# Shaping a minibinder against a DUF4440 domain-containing protein

The target is a DUF4440 domain-containing protein.

Target sequence: MNDTRAELLEFEQQRQQALIHADLPRLERMLADDLVHIHSTGLVHNKAQFLAHVQRMGGFVAIQRDAPDIRLEGDIAILSGDTRNRVRRLETGEEAERYGFSTLVLRRTSSGWQILLSQLTPHQV

Starting binder: GLEDLTPDEAVAAPDEDILAFLIKEAEGSKDPRVKRVAELLKSNKAVAEYAIAAFRDDLKNSGSTADEAARDAIEEVIPRENGDF

In silico complex, binder last:
Amino acid sequence: MNDTRAELLEFEQQRQQALIHADLPRLERMLADDLVHIHSTGLVHNKAQFLAHVQRMGGFVAIQRDAPDIRLEGDIAILSGDTRNRVRRLETGEEAERYGFSTLVLRRTSSGWQILLSQLTPHQV
Amino acid sequence: GLEDLTPDEAVAAPDEDILAFLIKEAEGSKDPRVKRVAELLKSNKAVAEYAIAAFRDDLKNSGSTADEAARDAIEEVIPRENGDF
């Protein structure tokens, strides 16, 4: 449905802004309580660990991605596609670009969509 | 050592005790990336402070043992060319 696709595209924009601004109250609402977040290194965080991680690192400097591919399967949505995330490196304080393929699995709830699984697979090039 | 403390007791341990524990855990690994972390913990204040905070946060937020929290904190600060954070 076009309305559902528009809703999911808006969700993705709000997700990016929340990560850029380290908006923990908004992330709390957007993440499922049973979240599995898989970092590009293979490190796995639950919801509490991921929120603490965002608080410690601060926000992304920037996130750049085209509209993701959207697949709907009942109350599950899968959003996938390339992303270019600009971060500040811990070791040096310098900015770096992280290029990868982002996969999000969302679950519809009575209060809206929430992220059940988030994974970034880094591009080697 | 810190592995014998409750999570609340380990969270309250002084920064220097937590850092020494993290360095010891990293030095015990045969993984070259983790050995690099041991060197960064000794030489880079930003890395040391971040790892200490990650260790404490895991103890508070995840029900981790001190050993589990140390391994996750060390993994979080492995230097890398690609990563999402």

Nothing here is measured; every structure and outcome is a computed prediction.

## The ends of binder helices 4 and 5, and nearby loops

Problem: Would you expect N82→E to loosen the binder's hold on the target?

Solution: Yes, the predicted hold loosens greatly. Binder N82, in helix 5, only grazes target R98, and the variant cannot be placed reliably on the target, so contacts don't explain the loss. The starting binder remains the parent sequence, the best so far, on which each step builds.

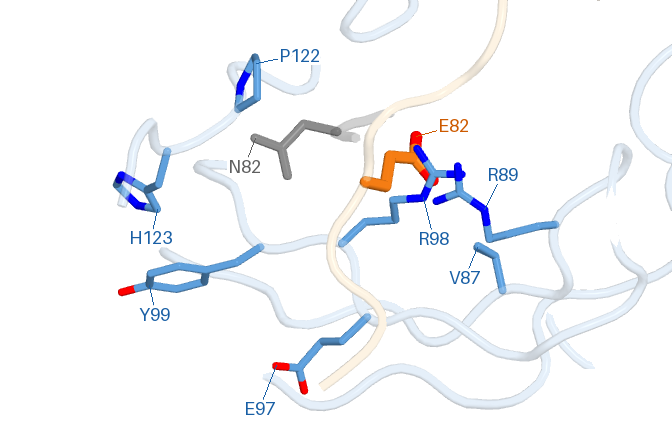
N82→E laid onto the earlier pose, with the old side chain gray, the new one orange, and target residues including R89, E97 and R98 blue. Dashes in these pictures mark polar contacts in a single prediction; only those that persist from model to model count as bonds in the text.

Problem: After N61→Y/P79→E, how well does the binder bind?

Solution: Better than before, the prediction says. Binder N61 touches only target A48, while the larger Y61 spans A48, Q49 and A52 and adds a backbone hydrogen bond to N46. Binder P79 hardly meets the target, whereas E79 rests against H39 and T41 and hydrogen-bonds to T41. Either change could be responsible, and both are kept.

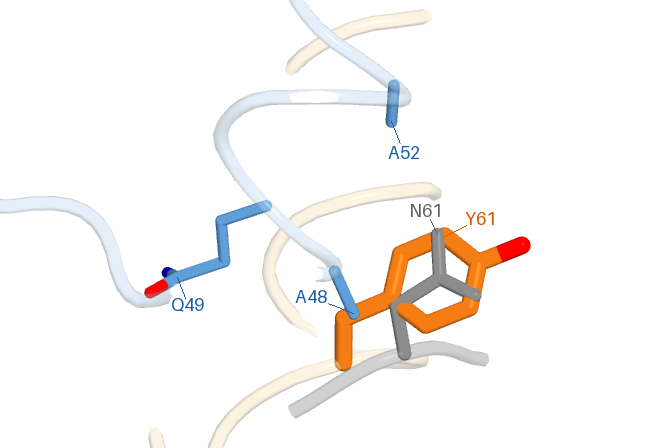
N61→Y beside target A48, Q49 and A52.

Problem: Is the E81→K version a better binder than the parent sequence?

Solution: No, they are predicted to be on par. Binder E81 forms a salt bridge with target R89 but sits near the like-charged E91. Lysine gives up both the attraction and the repulsion, which may cancel out, and makes a backbone hydrogen bond to R89. The change is dropped.

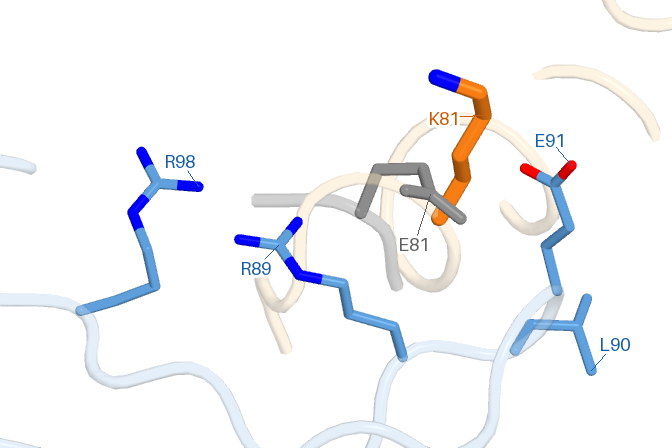
E81→K among target R89, L90, E91 and R98.

Problem: Is binding preserved in the N44→H variant?

Solution: Yes, predicted binding is essentially preserved. This binder loop residue loses its hydrogen bond to the backbone of target E91 but still lies against it, suggesting the bond is dispensable. N44 stays.

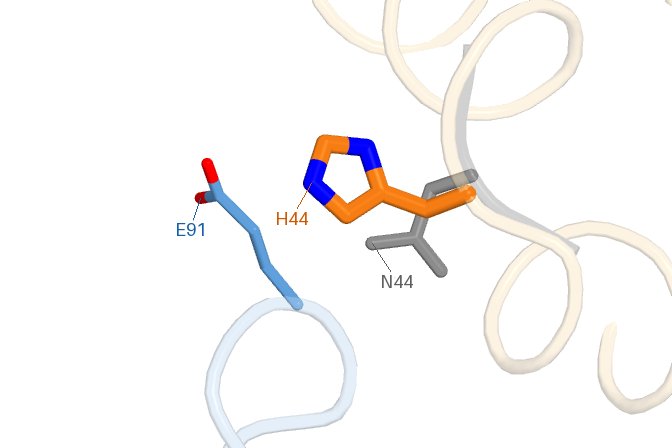
N44→H next to target E91.

Problem: Does S62→L leave binding intact?

Solution: No, it impairs predicted binding. Both side chains touch target Q49, but the neighboring binder Y61 loses its contacts with N46, A48 and Q49. The bulkier leucine may displace the tyrosine, so despite new contacts elsewhere, S62 stays.

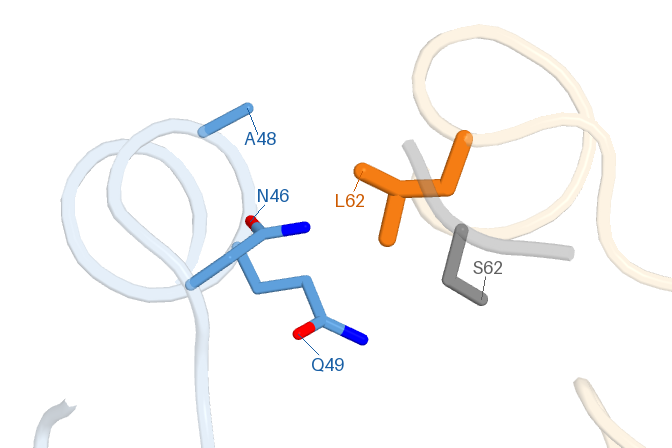
S62→L near target N46, A48 and Q49.

## Helix 5 and its neighbors

Problem: Would you expect E81→L to loosen the binder's hold?

Solution: No, the modelled hold tightens. Like lysine, binder L81 trades the salt bridge with target R89 for a backbone hydrogen bond and avoids repelling E91. It also nestles against E91, so an uncharged, hydrophobic side chain may fit better between these opposite charges. L81 joins the parent sequence.

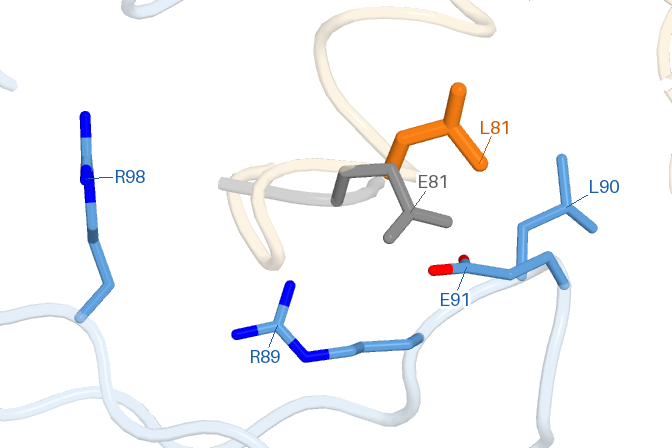
E81→L among target R89, L90, E91 and R98.

Problem: How well does the binder bind after E79→R/N82→D?

Solution: About as well as before, by prediction. Binder R79 keeps the contacts with target H39 and T41, hinting that reach matters more than charge here. D82 gains backbone hydrogen bonds to target R89 and R98, while bonds to E91 and L43 disappear elsewhere. Neither change is kept.

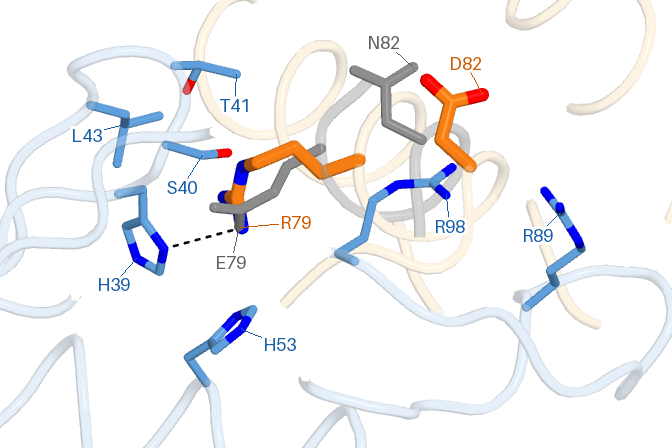
E79→R/N82→D with target residues including H39, T41, R89 and R98.

Problem: Does A53→V/E76→K make a better binder than the parent sequence?

Solution: No, it is predicted to be far poorer, and no dependable bound arrangement emerges. In the parent sequence, binder A53 touches target R56, while E76 forms a salt bridge with R56 and a hydrogen bond with H53. Lysine would plausibly repel R56, though valine's bulk may also hurt. Both are discarded.

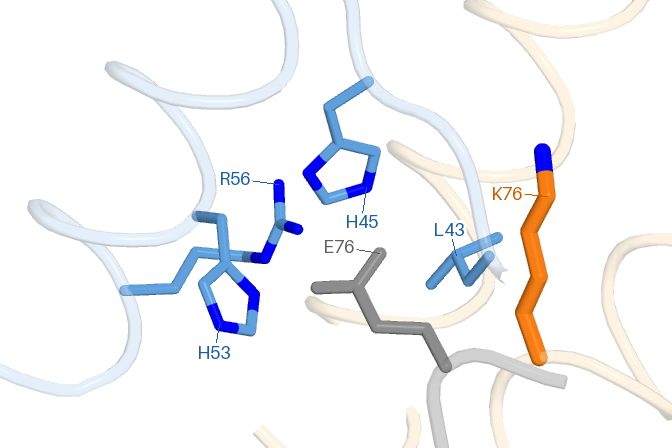
E76→K facing target L43, H45, H53 and R56.

Problem: Is binding preserved with R80→N?

Solution: It is predicted to be preserved and improved. Binder R80 lies against target M57 and L90 and hydrogen-bonds to the backbone of R88. N80 bonds to the backbones of both R88 and L90 and sits against R89 and L90. A compact, neutral amide probably suits this arginine-rich stretch better, and it is carried forward.

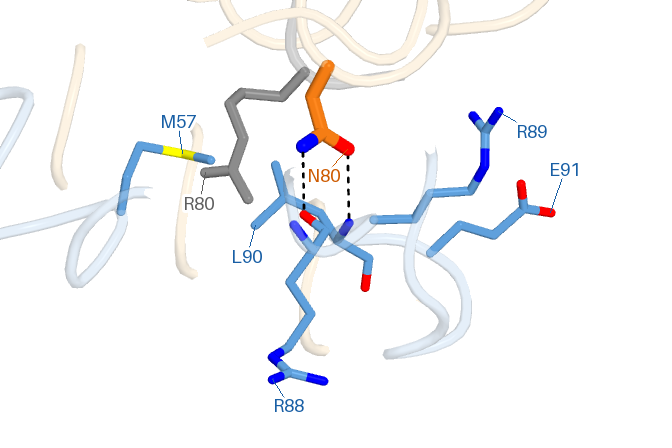
R80→N beside target M57 and R88 through E91.

## The binder's tail and outlying positions

Problem: Does R36→K/D84→G leave binding intact?

Solution: No, computed binding is impaired. Binder K36 lacks the arginine's salt bridge to target E91, and G84 lacks the aspartate's salt bridge to R98 and hydrogen bond to S40. Either loss could matter, and neither change is kept.

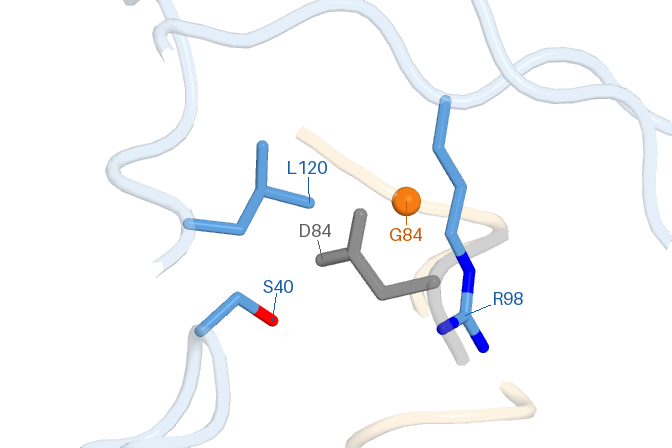
D84→G near target S40, R98 and L120.

Problem: Would you expect E79→D/F85→G to loosen the hold?

Solution: Yes, it loosens in the prediction. Binder F85 fills a largely hydrophobic pocket of target H53, V54, M57, G59, F60 and V87, where glycine offers only a backbone hydrogen bond to H53. D79 still engages target H39 and T41, so the missing ring is the likelier cause, though it isn't tested alone. The parent sequence stands.

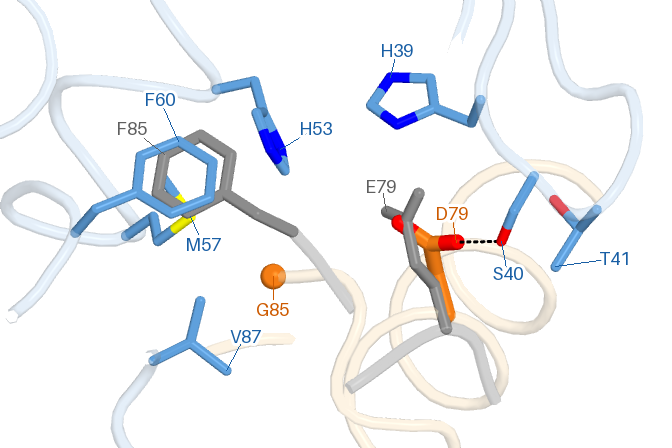
E79→D/F85→G with target residues including H39, T41, M57 and F60.

Problem: After D8→E, how well does the binder bind?

Solution: It is expected to bind about as well as before. Neither side chain makes lasting contact with the target from this spot in binder helix 1. D8 stays.

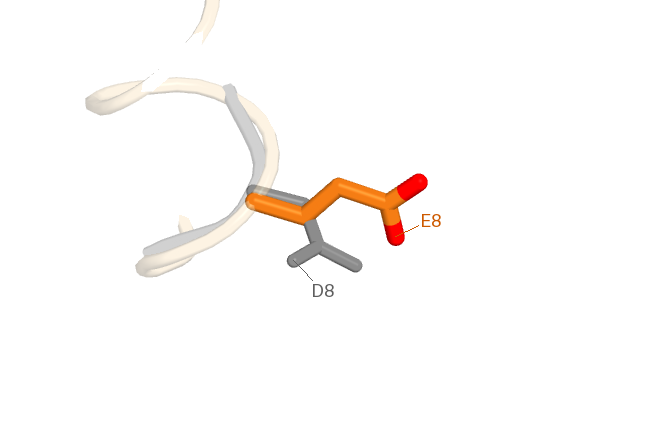
D8→E, with no target residue close enough to draw.

## The patch around target H45 and R56

Problem: Is the E76→Y version better than the parent sequence?

Solution: No, it is a poorer binder by prediction. Binder Y76 retains the contact with target L43 and the hydrogen bond to H45, but loses glutamate's bond to H53 and salt bridge to R56. A ring apparently cannot replace that polar network, and the change is dropped.

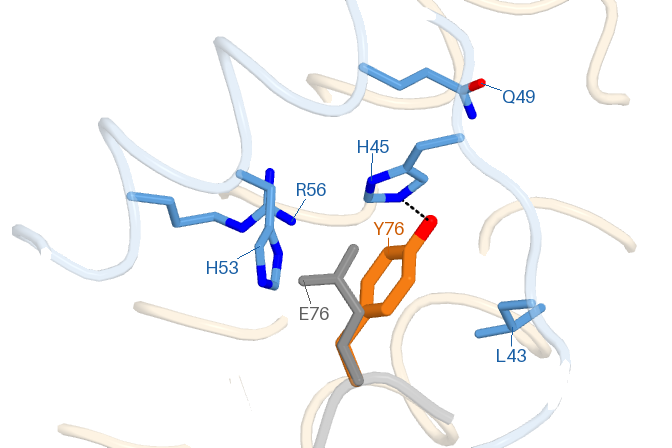
E76→Y facing target L43, H45, H53 and R56.

Problem: Is binding preserved in the A54→Q variant?

Solution: No, predicted binding falls sharply. Binder A54, in helix 4, sits against target R56, whereas glutamine only brushes H45. Binder E76 also loses its salt bridge to R56, and E75 its grip on target L43. The longer side chain probably crowds a close fit, so A54 stays.

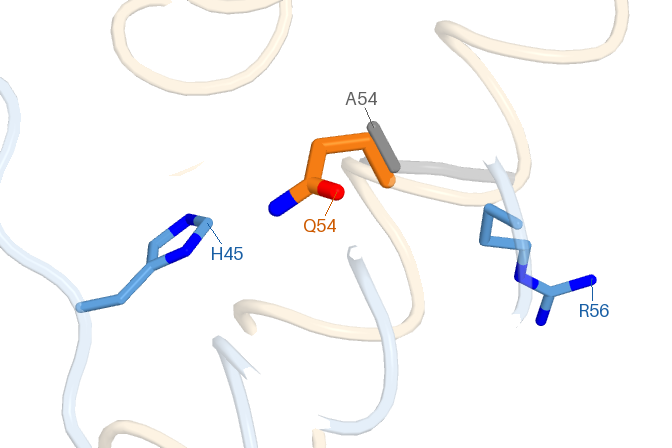
A54→Q near target H45 and R56.

Problem: Does E76→N leave binding intact?

Solution: No, modelled binding suffers. Binder N76 scarcely reaches target L43, H45, H53 or R56, all of which glutamate engages. Alongside the tyrosine and lysine variants, this suggests a need for both length and negative charge. E76 stays.

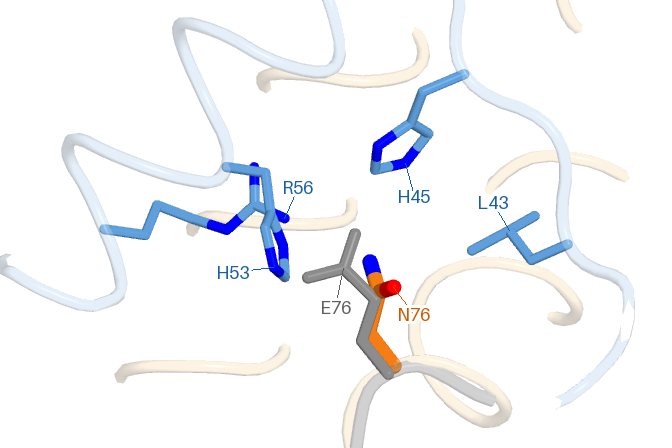
E76→N facing target L43, H45, H53 and R56.

## Where helix 5 meets the tail

Problem: Would you expect E79→T/F85→S to loosen the hold?

Solution: Yes, the computed hold loosens. Binder T79 still touches target H39, but its hydrogen bond moves to T41. S85 makes a backbone hydrogen bond to target H37, yet reaches only M57 and F60 in the pocket. Lost hydrophobic contact is again plausible, though the two effects cannot be separated. Both changes are dropped.

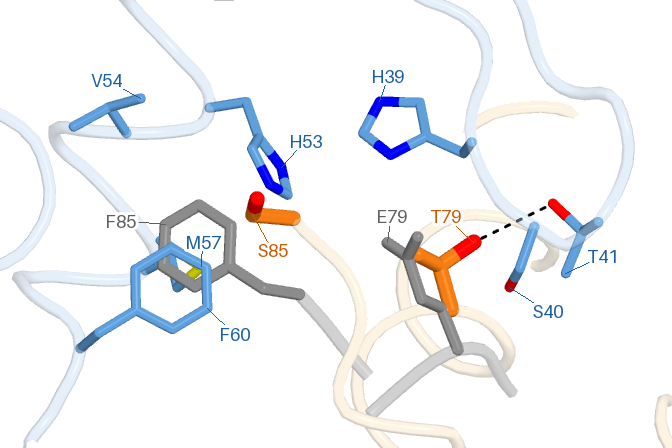
E79→T/F85→S with target residues including H39, T41, M57 and F60.

Problem: After G83→R, how well does the binder bind?

Solution: Much less well, according to the prediction. Binder G83 only skims the target, while arginine presses against V87, R89, A96 and R98. That puts positive charge beside target R89 and R98, and binder N80 loses its hydrogen bond to R88. Repulsion, or the loss of glycine's flexibility, may outweigh the added contact. G83 stays.

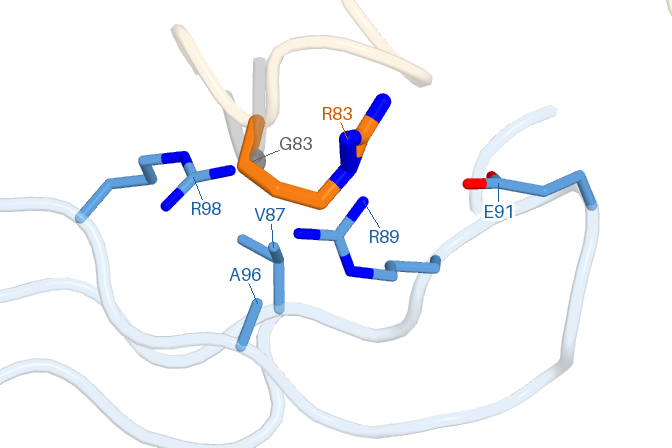
G83→R among target V87, R89, A96 and R98.

Problem: Is the N82→G version a better binder than the parent sequence?

Solution: No, it is predicted to be far poorer. Binder N82 makes only glancing contact with target T41 and R98. Glycine gains a backbone hydrogen bond to R89, but binder E76 and E79 lose their bonds to target H45 and H39. Since glutamate also fares badly and aspartate is tolerated alongside E79→R, an asparagine-sized side chain may help shape the helix end. N82 stays.

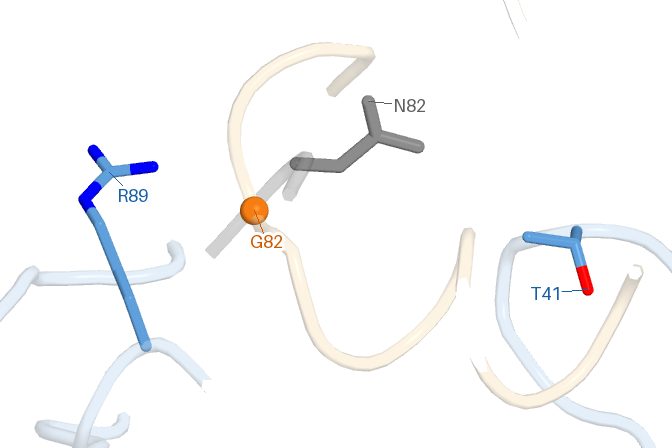
N82→G near target T41 and R89.

## The whole interface

The best design carries N61→Y/P79→E/R80→N/E81→L and is predicted to bind far better than the start, with a confidently modelled interface.

Final binder: GLEDLTPDEAVAAPDEDILAFLIKEAEGSKDPRVKRVAELLKSNKAVAEYAIAAFRDDLKYSGSTADEAARDAIEEVIENLNGDF

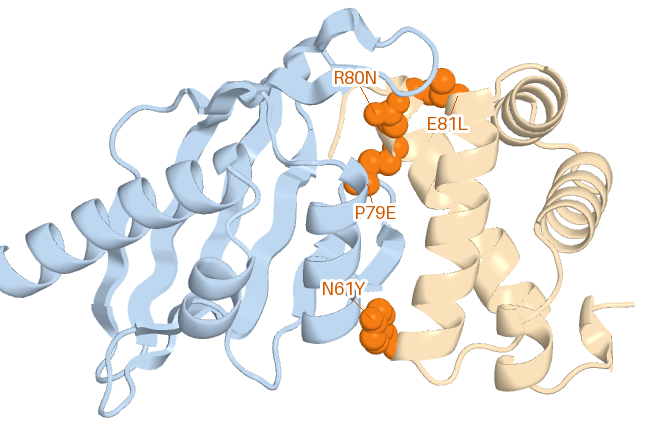
The final complex, with the target pale blue, the binder pale orange, and side chains that differ from the start as orange spheres.

Around target H45, H53 and R56, the predictions favor a glutamate at binder position 76 and a small residue at 54, with binder Y50 and D57 also holding R56. They favor a large hydrophobic ring at 85 for the pocket around target M57 and F60. Binder Y61 near target A48 and E79 near H39 help as a pair, with their separate shares unknown.

Along target R88 through E91, the predictions favor a short amide at binder position 80 to bond with the backbone, and leucine at 81. They also favor keeping the salt bridges from binder R36 to target E91 and from binder D84 to target R98.

The binder changes they argue against are added bulk at 54 or 62, loss of the acid at 76, arginine at 83, and glycine or glutamate at 82. Small residues at 85 also look costly, though they are only tried alongside changes at 79.